Biochemist: What is the target?

Structural biologist: Transcription elongation factor GreA from Candidatus Dojkabacteria, possibly just one domain of it. The site combines a long, charge-rich helix with a largely hydrophobic patch of strands, loops and a short helix.

Biochemist: The target sequence is: MQENSRRKRIIGKIDEIKRQIVDLGTQIEQERNENSEEDSAIRQELLDKREILEQQISELQVSLALTDKAGDLPEGIGKTFTIEMGGHPRDLTVVLPDEANPSKGQISIDSPLAQALIGKAAGDTITVETPVGEQQYKIHDVVLATI

The starting minibinder is: MSRERLRLAAYRRITEYALFGSFGSMSEALEAILEDLDPDEREAFEEALRLFRRWLRRRRRRRR

The two are predicted to dock like this:
């Protein structure tokens, strides 16, 4: 019952984003028809926004699939990694995509950082490809949620 | 603030959003940043967005 409510919320968000993508498609075609050969910068901004929204749908589809898988959580959920970032240790807990809140140290399991952390231990160094190049981070500690 | 410092801040911001992977939150943050920027700041963030878009395409193409 609670899973059905979460499933409906995720589906609703996907549908909302699909409508936004359709609206962008219309705007992209209108920009192309208005002096389009000389003003590619505006059209590129609209295409960039569409790509971001398409990626958002992909992440929500992952969350939906995990919601449909009863009882089993993916490896890594609930682990807190302490890693060195920007000269400071940072505690990051791996959570489901719809639970992510990076300002509270909760990162999505499908994020590049979380994917590199899964299966690693304290003392390991991970390499993550980012928009500005490869970055390396050292893992200081790994703690499972215990109660 | 100098143009070079704005570019470095934009790169740092986009990298953090990419690493942490909350794409719904990332979309909202990117839209808010683009709406609030002066023309000079916008140019710095547009370059960072191009890097981010290229990186997203590389991730999607690995699914051939």
């Amino acid at each position: 019952m609670q899973e059905n409510s979460r499933r409906k919320r995720i589906i609703g968000k996907i549908d909302e984003i699909k409508r936004q993508i359709v609206d962008l498609g219309t705007q992209i075609e209108q920009e192309r028809n208005e002096n389009s050969e000389e003003d590619s910068a505006i059209r590129q901004e609209l295409l960039d926004k569409r790509e971001i929204l398409e990626q958002q749908i992909s992440e929500l589809q992952v969350s939906l699939a995990l919601t449909d898988k009863a009882g089993d959580l993916p490896e890594g959920i609930g682990k807190t990694f302490t890693i060195e970032m920007g000269g400071h240790p940072r505690d990051l807990t791996v959570v489901l995509p719809d639970e992510a809140n990076p300002s509270k140290g909760q990162i999505s399991i499908d994020s590049p950082l979380a994917q590199a952390l899964i299966g690693k231990a304290a003392g390991d160094t991970i390499t993550v490809e980012t928009p500005v190049g490869e970055q390396q981070y050292k893992i200081h500690d790994v703690v499972l949620a215990t109660i | 603030m100098s143009r070079e410092r704005l570019r470095l801040a934009a790169y740092r911001r986009i990298t953090e959003y990419a690493l942490f992977g909350s794409f719904g939150s990332m979309s909202e943050a990117l839209e808010a940043i683009l709406e609030d920027l002066d023309p000079d700041e916008r140019e710095a963030f547009e370059e960072a967005l191009r890097l981010f878009r290229r990186w997203l395409r590389r991730r999607r193409r690995r699914r051939r």

How do they meet?

Structural biologist: The binder's first helix lies on the patch, while its second and third reach the long helix. All structures and outcomes here are computed predictions, untested by experiment. Each variant is compared with the reference, the best design so far.

Biochemist: In the model, does A18G/L19F/F20Y/G21A tighten or loosen the complex?

Structural biologist: It loosens it, leaving no reliable pose. At the end of the binder's first helix, A18 touches target P131, L19 meets L113, V128, T130 and Y137, and F20 nestles among M85, R90, L92, P102, I107 and L113. The loop's G21 only grazes the target. Extra bulk may crowd this patch, though no mutation is tested alone.

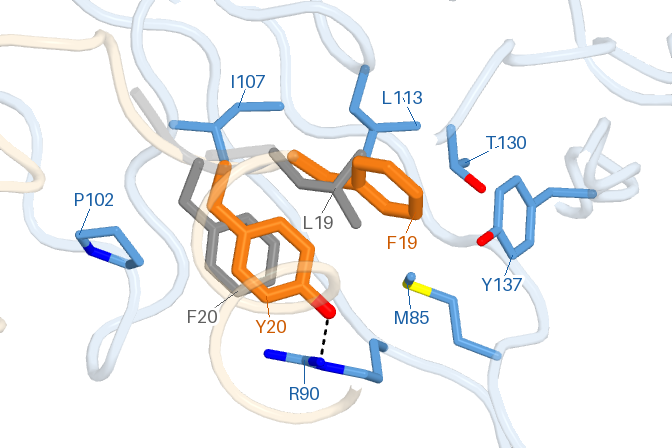
Binder F20Y and L19F near target M85, L113 and Y137, with old side chains gray, new ones orange and target residues blue. Each close-up shows one of several predicted models, with close polar atoms joined by dashes; the discussion ignores those that don't recur across predictions.

Biochemist: How does L19W/R53N/L56Y/R57H affect the predicted favourability of binding?

Structural biologist: It goes down, and the binder's placement becomes uncertain. Tryptophan may be too large for position 19. The third helix also gives up the arginines that pair R53 with target D48 and R57 with E51, and alters L56, which rests on Q55.

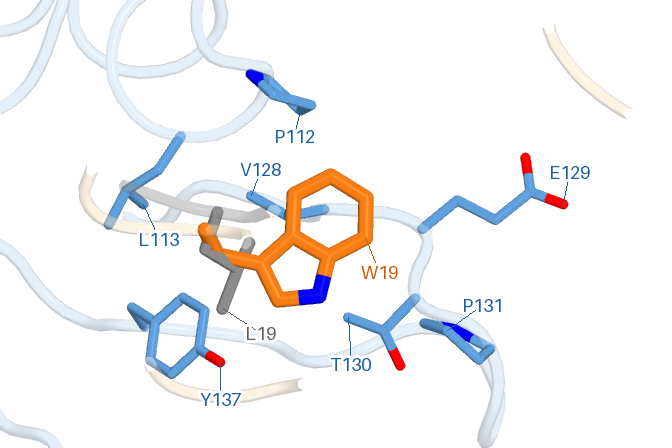
Binder L19W near target L113, V128, T130 and Y137.

Biochemist: Is W55E/R60K predicted to bind better?

Structural biologist: No, worse, with no dependable pose. In the third helix, W55 covers target P112, E129, T130 and P131 and hydrogen-bonds to the E129 backbone. Glutamate probably suffers from losing that ring and bringing negative charge near E129. Lysine keeps the charge R60 uses to pair with target E54.

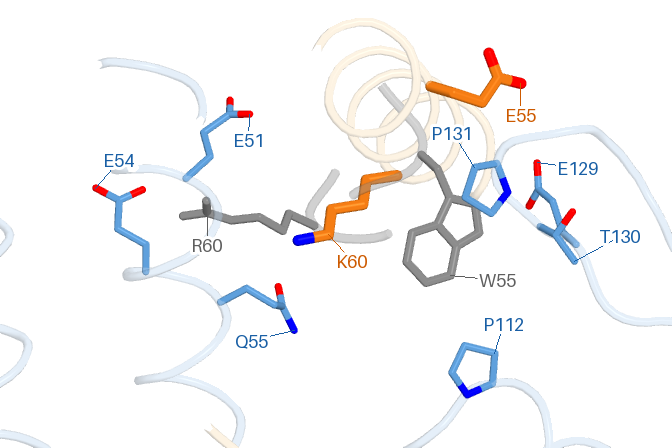
Binder W55E and R60K, overlaid on the earlier pose, near target E54, E129 and P131.

Biochemist: Does F20Y/G21L tighten the modelled complex?

Structural biologist: It loosens it, and no clear arrangement emerges. Tyrosine adds a hydroxyl in mostly nonpolar surroundings. Binder G21 only brushes target E59 and S111, but its loop may need glycine's flexibility.

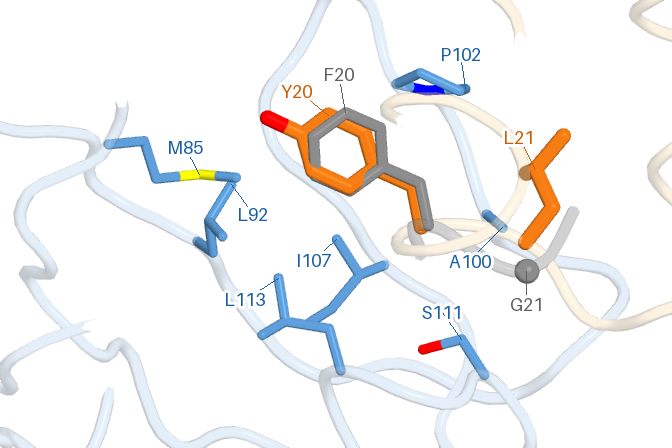
Binder F20Y and G21L near target M85, I107, S111 and L113.

Biochemist: What does I14M/R60N do to computed binding?

Structural biologist: It becomes less favourable, without a trustworthy pose. The first helix's I14 leans on target P131, which floppier methionine may cover less well, and asparagine cannot keep R60's salt bridge to E54.

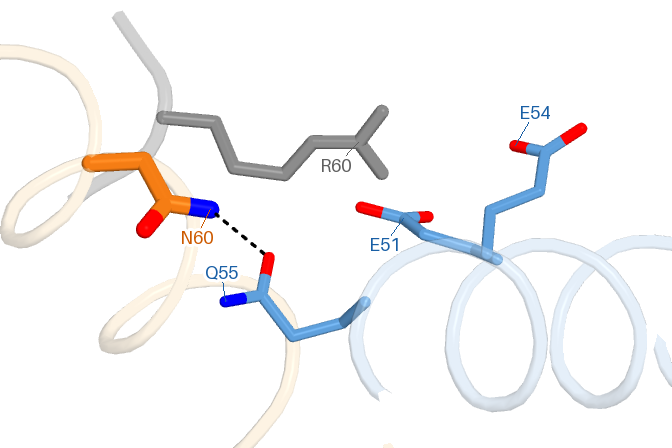
Binder R60N near target E51, E54 and Q55.

Biochemist: Should we expect better binding from L30D/L56Y?

Structural biologist: No, worse, and the docking is unresolved. L30, in the second helix, only skims target I52, so its contacts explain little, although aspartate could unsettle the helix. Tyrosine may also fit against target Q55 less well than L56.

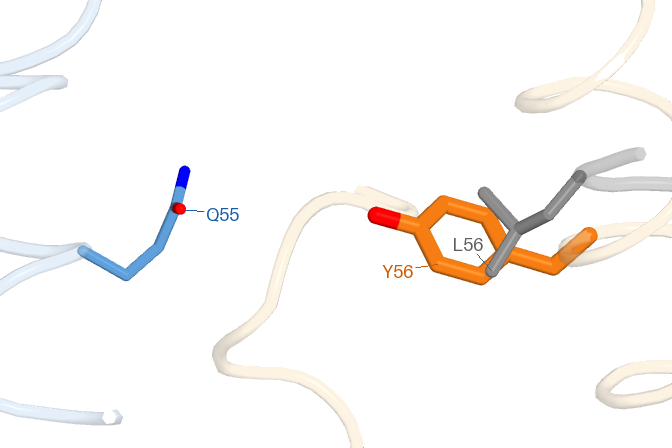
Binder L56Y beside target Q55.

Biochemist: Is the predicted complex tighter or looser with S22F/E31Q/E46M/R53N?

Structural biologist: Looser, with no settled pose. The loop's S22, beside target P102, becomes bulky, and the salt bridges from binder E31 to K49 and R53 to D48 are forfeited. Removing binder E46's charge near target E45 ought to help, but any benefit is masked.

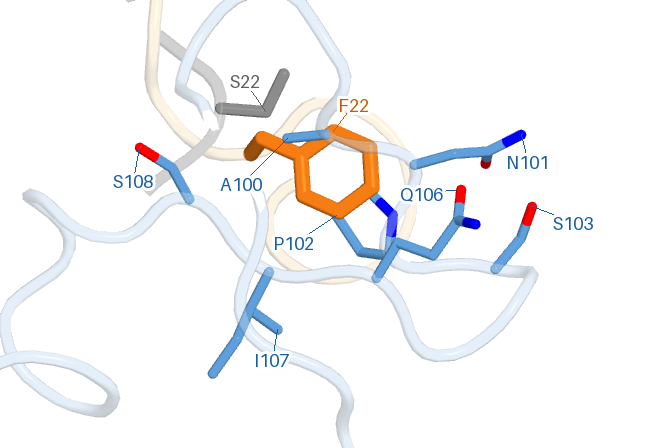
Binder S22F, overlaid on the earlier pose, near target P102 and I107.

Biochemist: How does predicted favourability respond to F20I/E46K?

Structural biologist: It falls, and the model cannot place the binder reliably. Lysine in the third helix should suit target E45, so I suspect isoleucine, which lacks the reach and flat face of F20.

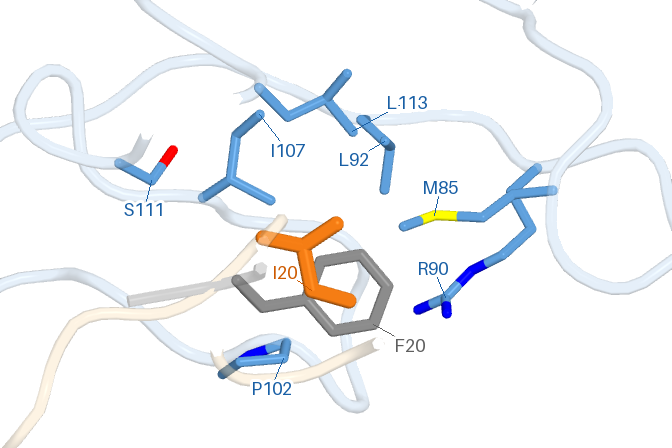
Binder F20I near target M85, L92, I107 and L113.

Biochemist: Does S22E/R53M/W55F/R59W improve binding in the model?

Structural biologist: Yes, greatly, and this becomes the reference. In the third helix, R59 hardly reaches the target, whereas W59 lies against S111, P112 and Q115. F55 keeps tryptophan's packing partners without its hydrogen bond. M53 loses the D48 salt bridge but still touches D48 and E51 and adds I52, while E22 stays on P102.

Elsewhere, binder F23 gains target I52 and S27 gains K49 and L53, though E31 stops packing against K49. Broader nonpolar contact plausibly explains the gain, but no single mutation can be credited.

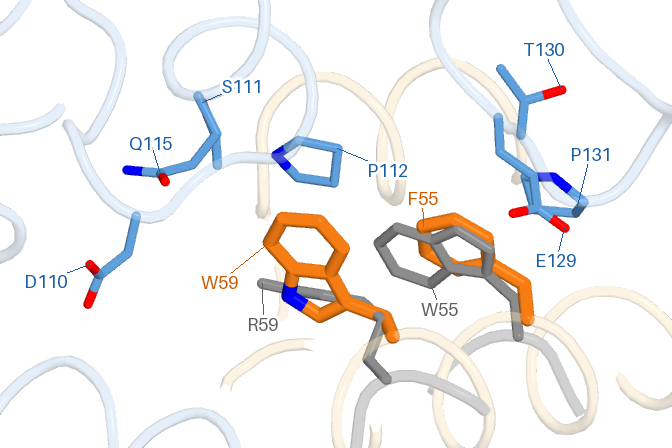
Binder W55F and R59W near target S111, P112, Q115 and P131.

Biochemist: From that reference, does G21S/L34N tighten or loosen the modelled complex?

Structural biologist: It loosens it greatly, leaving the pose in doubt. Polar asparagine replaces the second helix's L34, which rests on target E45 and L46. Serine may also restrict the loop at G21, which passes lightly by target S111 and P112.

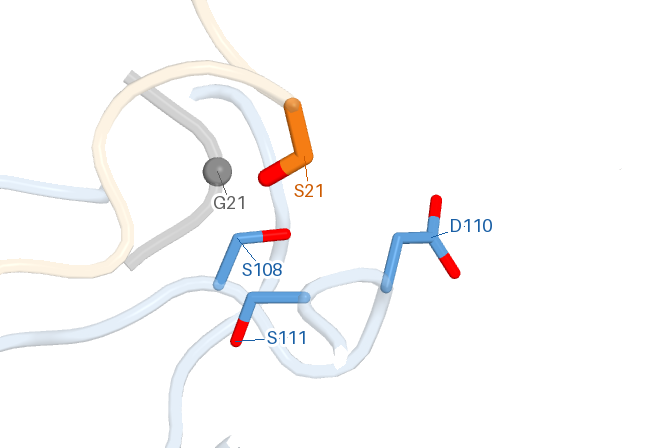
Binder G21S near target S108, D110 and S111.

Biochemist: How is computed favourability affected by L19R/F55V?

Structural biologist: It drops sharply, with no credible pose. Arginine brings charge to where L19 meets target V128, T130 and Y137, and valine is probably too small to span P112 and P131 as F55 does.

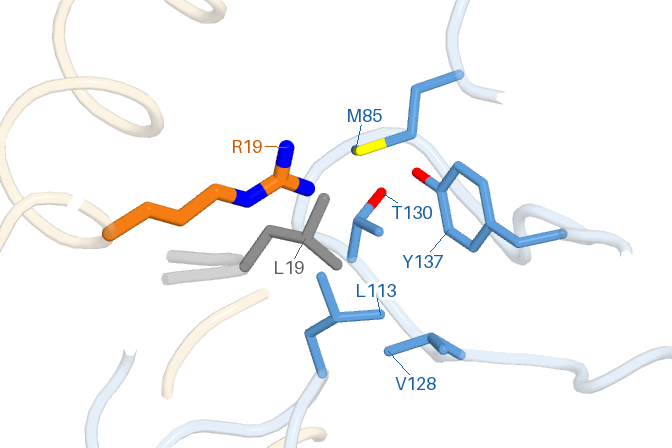
Binder L19R, overlaid on the earlier pose, near target L113, V128 and Y137.

Biochemist: Is S27V/L37A expected to bind better?

Structural biologist: Yes, and both mutations enter the reference. In the second helix, V27 keeps serine's contacts with target K49 and L53 and adds I52, while binder E31 packs against K49 again. Loop position 37 has no consistent target contact before or after. Valine's fit to this greasy strip is the likelier cause, though the two aren't separated.

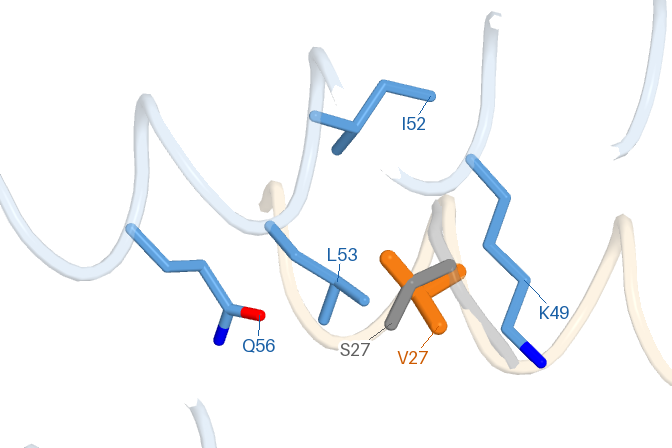
Binder S27V near target K49, I52 and L53.

Biochemist: Does M53H/F55M tighten the complex in the prediction?

Structural biologist: It loosens it considerably, and the binder has no assured position. Histidine may follow target D48, E51 and I52 less well than flexible M53, while methionine at 55 offers the target's prolines no ring.

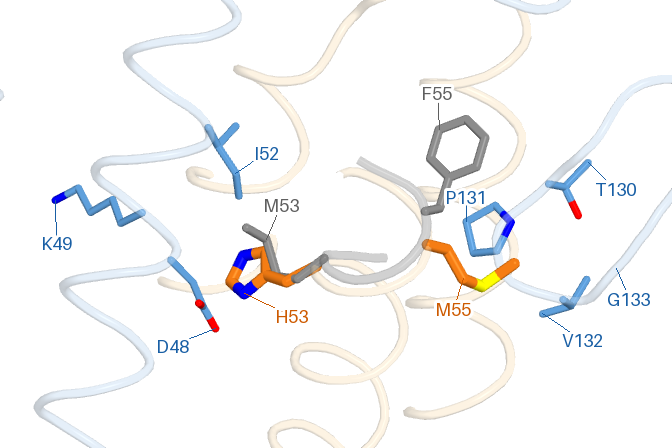
Binder F55M and M53H, overlaid on the earlier pose, near target D48, I52 and P131.

Biochemist: What happens to predicted favourability with F20V/G24T/M26L/L30D?

Structural biologist: It falls steeply, with no convincing pose. Valine probably underfills F20's pocket. In the second helix, L30 now lies along target E45 and K49, where aspartate could be repelled by E45. G24 and M26 only graze Q56 and I52, so their contacts say little.

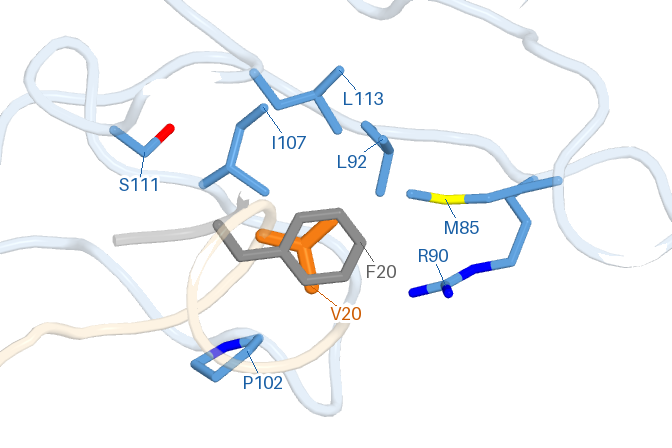
Binder F20V near target M85, P102, I107 and L113.

Biochemist: Does the model predict better binding for L19D/L49I?

Structural biologist: No, far worse, and the docking is uncertain. L19's backbone hydrogen bond to target L113 needs no particular side chain, but aspartate beside V128 and Y137 is probably costly to bury. Isoleucine also reshapes the third helix's L49, which touches target E45.

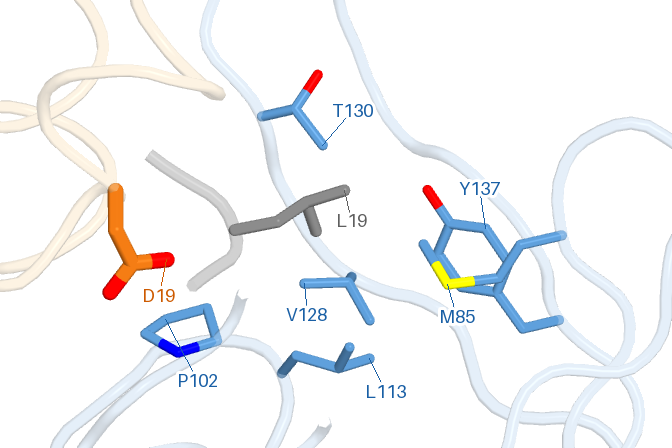
Binder L19D, overlaid on the earlier pose, near target L113, V128 and Y137.

Biochemist: Is the modelled complex tighter or looser with E16Q/F23V/E46D/L56D?

Structural biologist: Much looser. Q16, in the first helix, loses glutamate's salt bridge to target R90. In the second, F23 spans I52, Q55, Q56 and E59, whereas valine reaches only I52. D56 gives up leucine's packing on I52 and Q55, and D46 still faces E45's like charge.

Binder I14 and L51 also leave P131, and L30 leaves K49. A new hydrogen bond from W59 to the target's D110 backbone apparently cannot compensate.

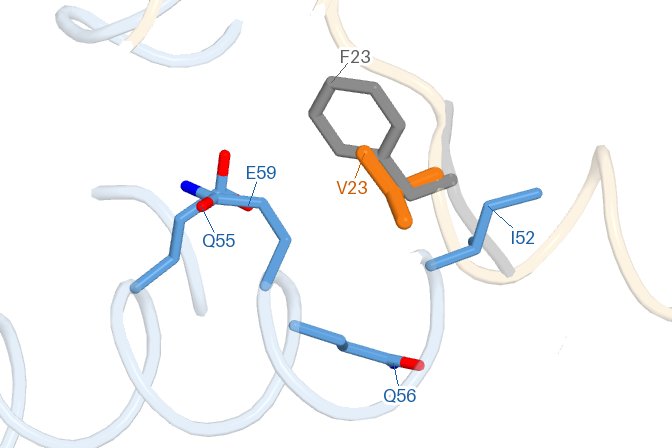
Binder F23V near target I52, Q55, Q56 and E59.

Biochemist: How does F20W/F55I affect the computed favourability of binding?

Structural biologist: It goes down a long way, without a reliable pose. Tryptophan may overfill the pocket around target M85 and I107, while isoleucine removes the aromatic face against P112 and P131.

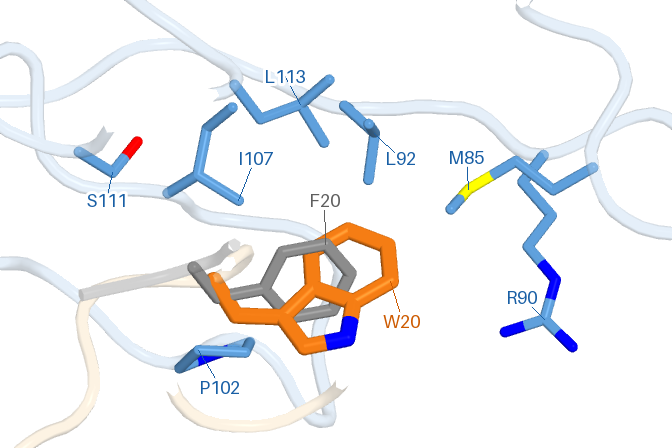
Binder F20W near target M85, R90, I107 and L113.

Biochemist: Which design comes out best overall?

Structural biologist: The one carrying S22E/S27V/L37A/R53M/W55F/R59W. Its predicted binding is far better than the start's, and its interface is modelled with confidence.

Its sequence is: MSRERLRLAAYRRITEYALFGEFGSMVEALEAILEDADPDEREAFEEALRLFMRFLRRWRRRRR

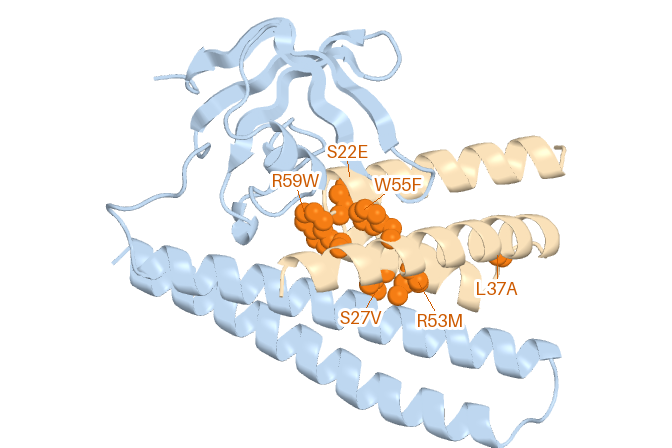
The final complex, with the target pale blue, the binder pale orange and side chains differing from the start as orange spheres.

Biochemist: So what does this target want from a binder?

Structural biologist: The predictions favour nonpolar packing on both parts of the site, though mutations always come in groups, so individual preferences are inferences. On the patch, they favour leucine at binder position 19, phenylalanine at 20, an aromatic ring at 55 and tryptophan at 59, with glycine kept at 21. Along the target's long helix, they favour F23, V27, L30, L34, M53 and L56, mostly around K49 and I52.

Complementary charges edge the modelled interface: binder E16 with target R90, E31 with K49, R42 with E45, R57 with D48 and E51, R60 with E51, and R58 and R62 with E129. The predictions argue against resizing 19 or 20, losing the ring at 23 or 55, and putting charge at 19, 30, 55 or 56.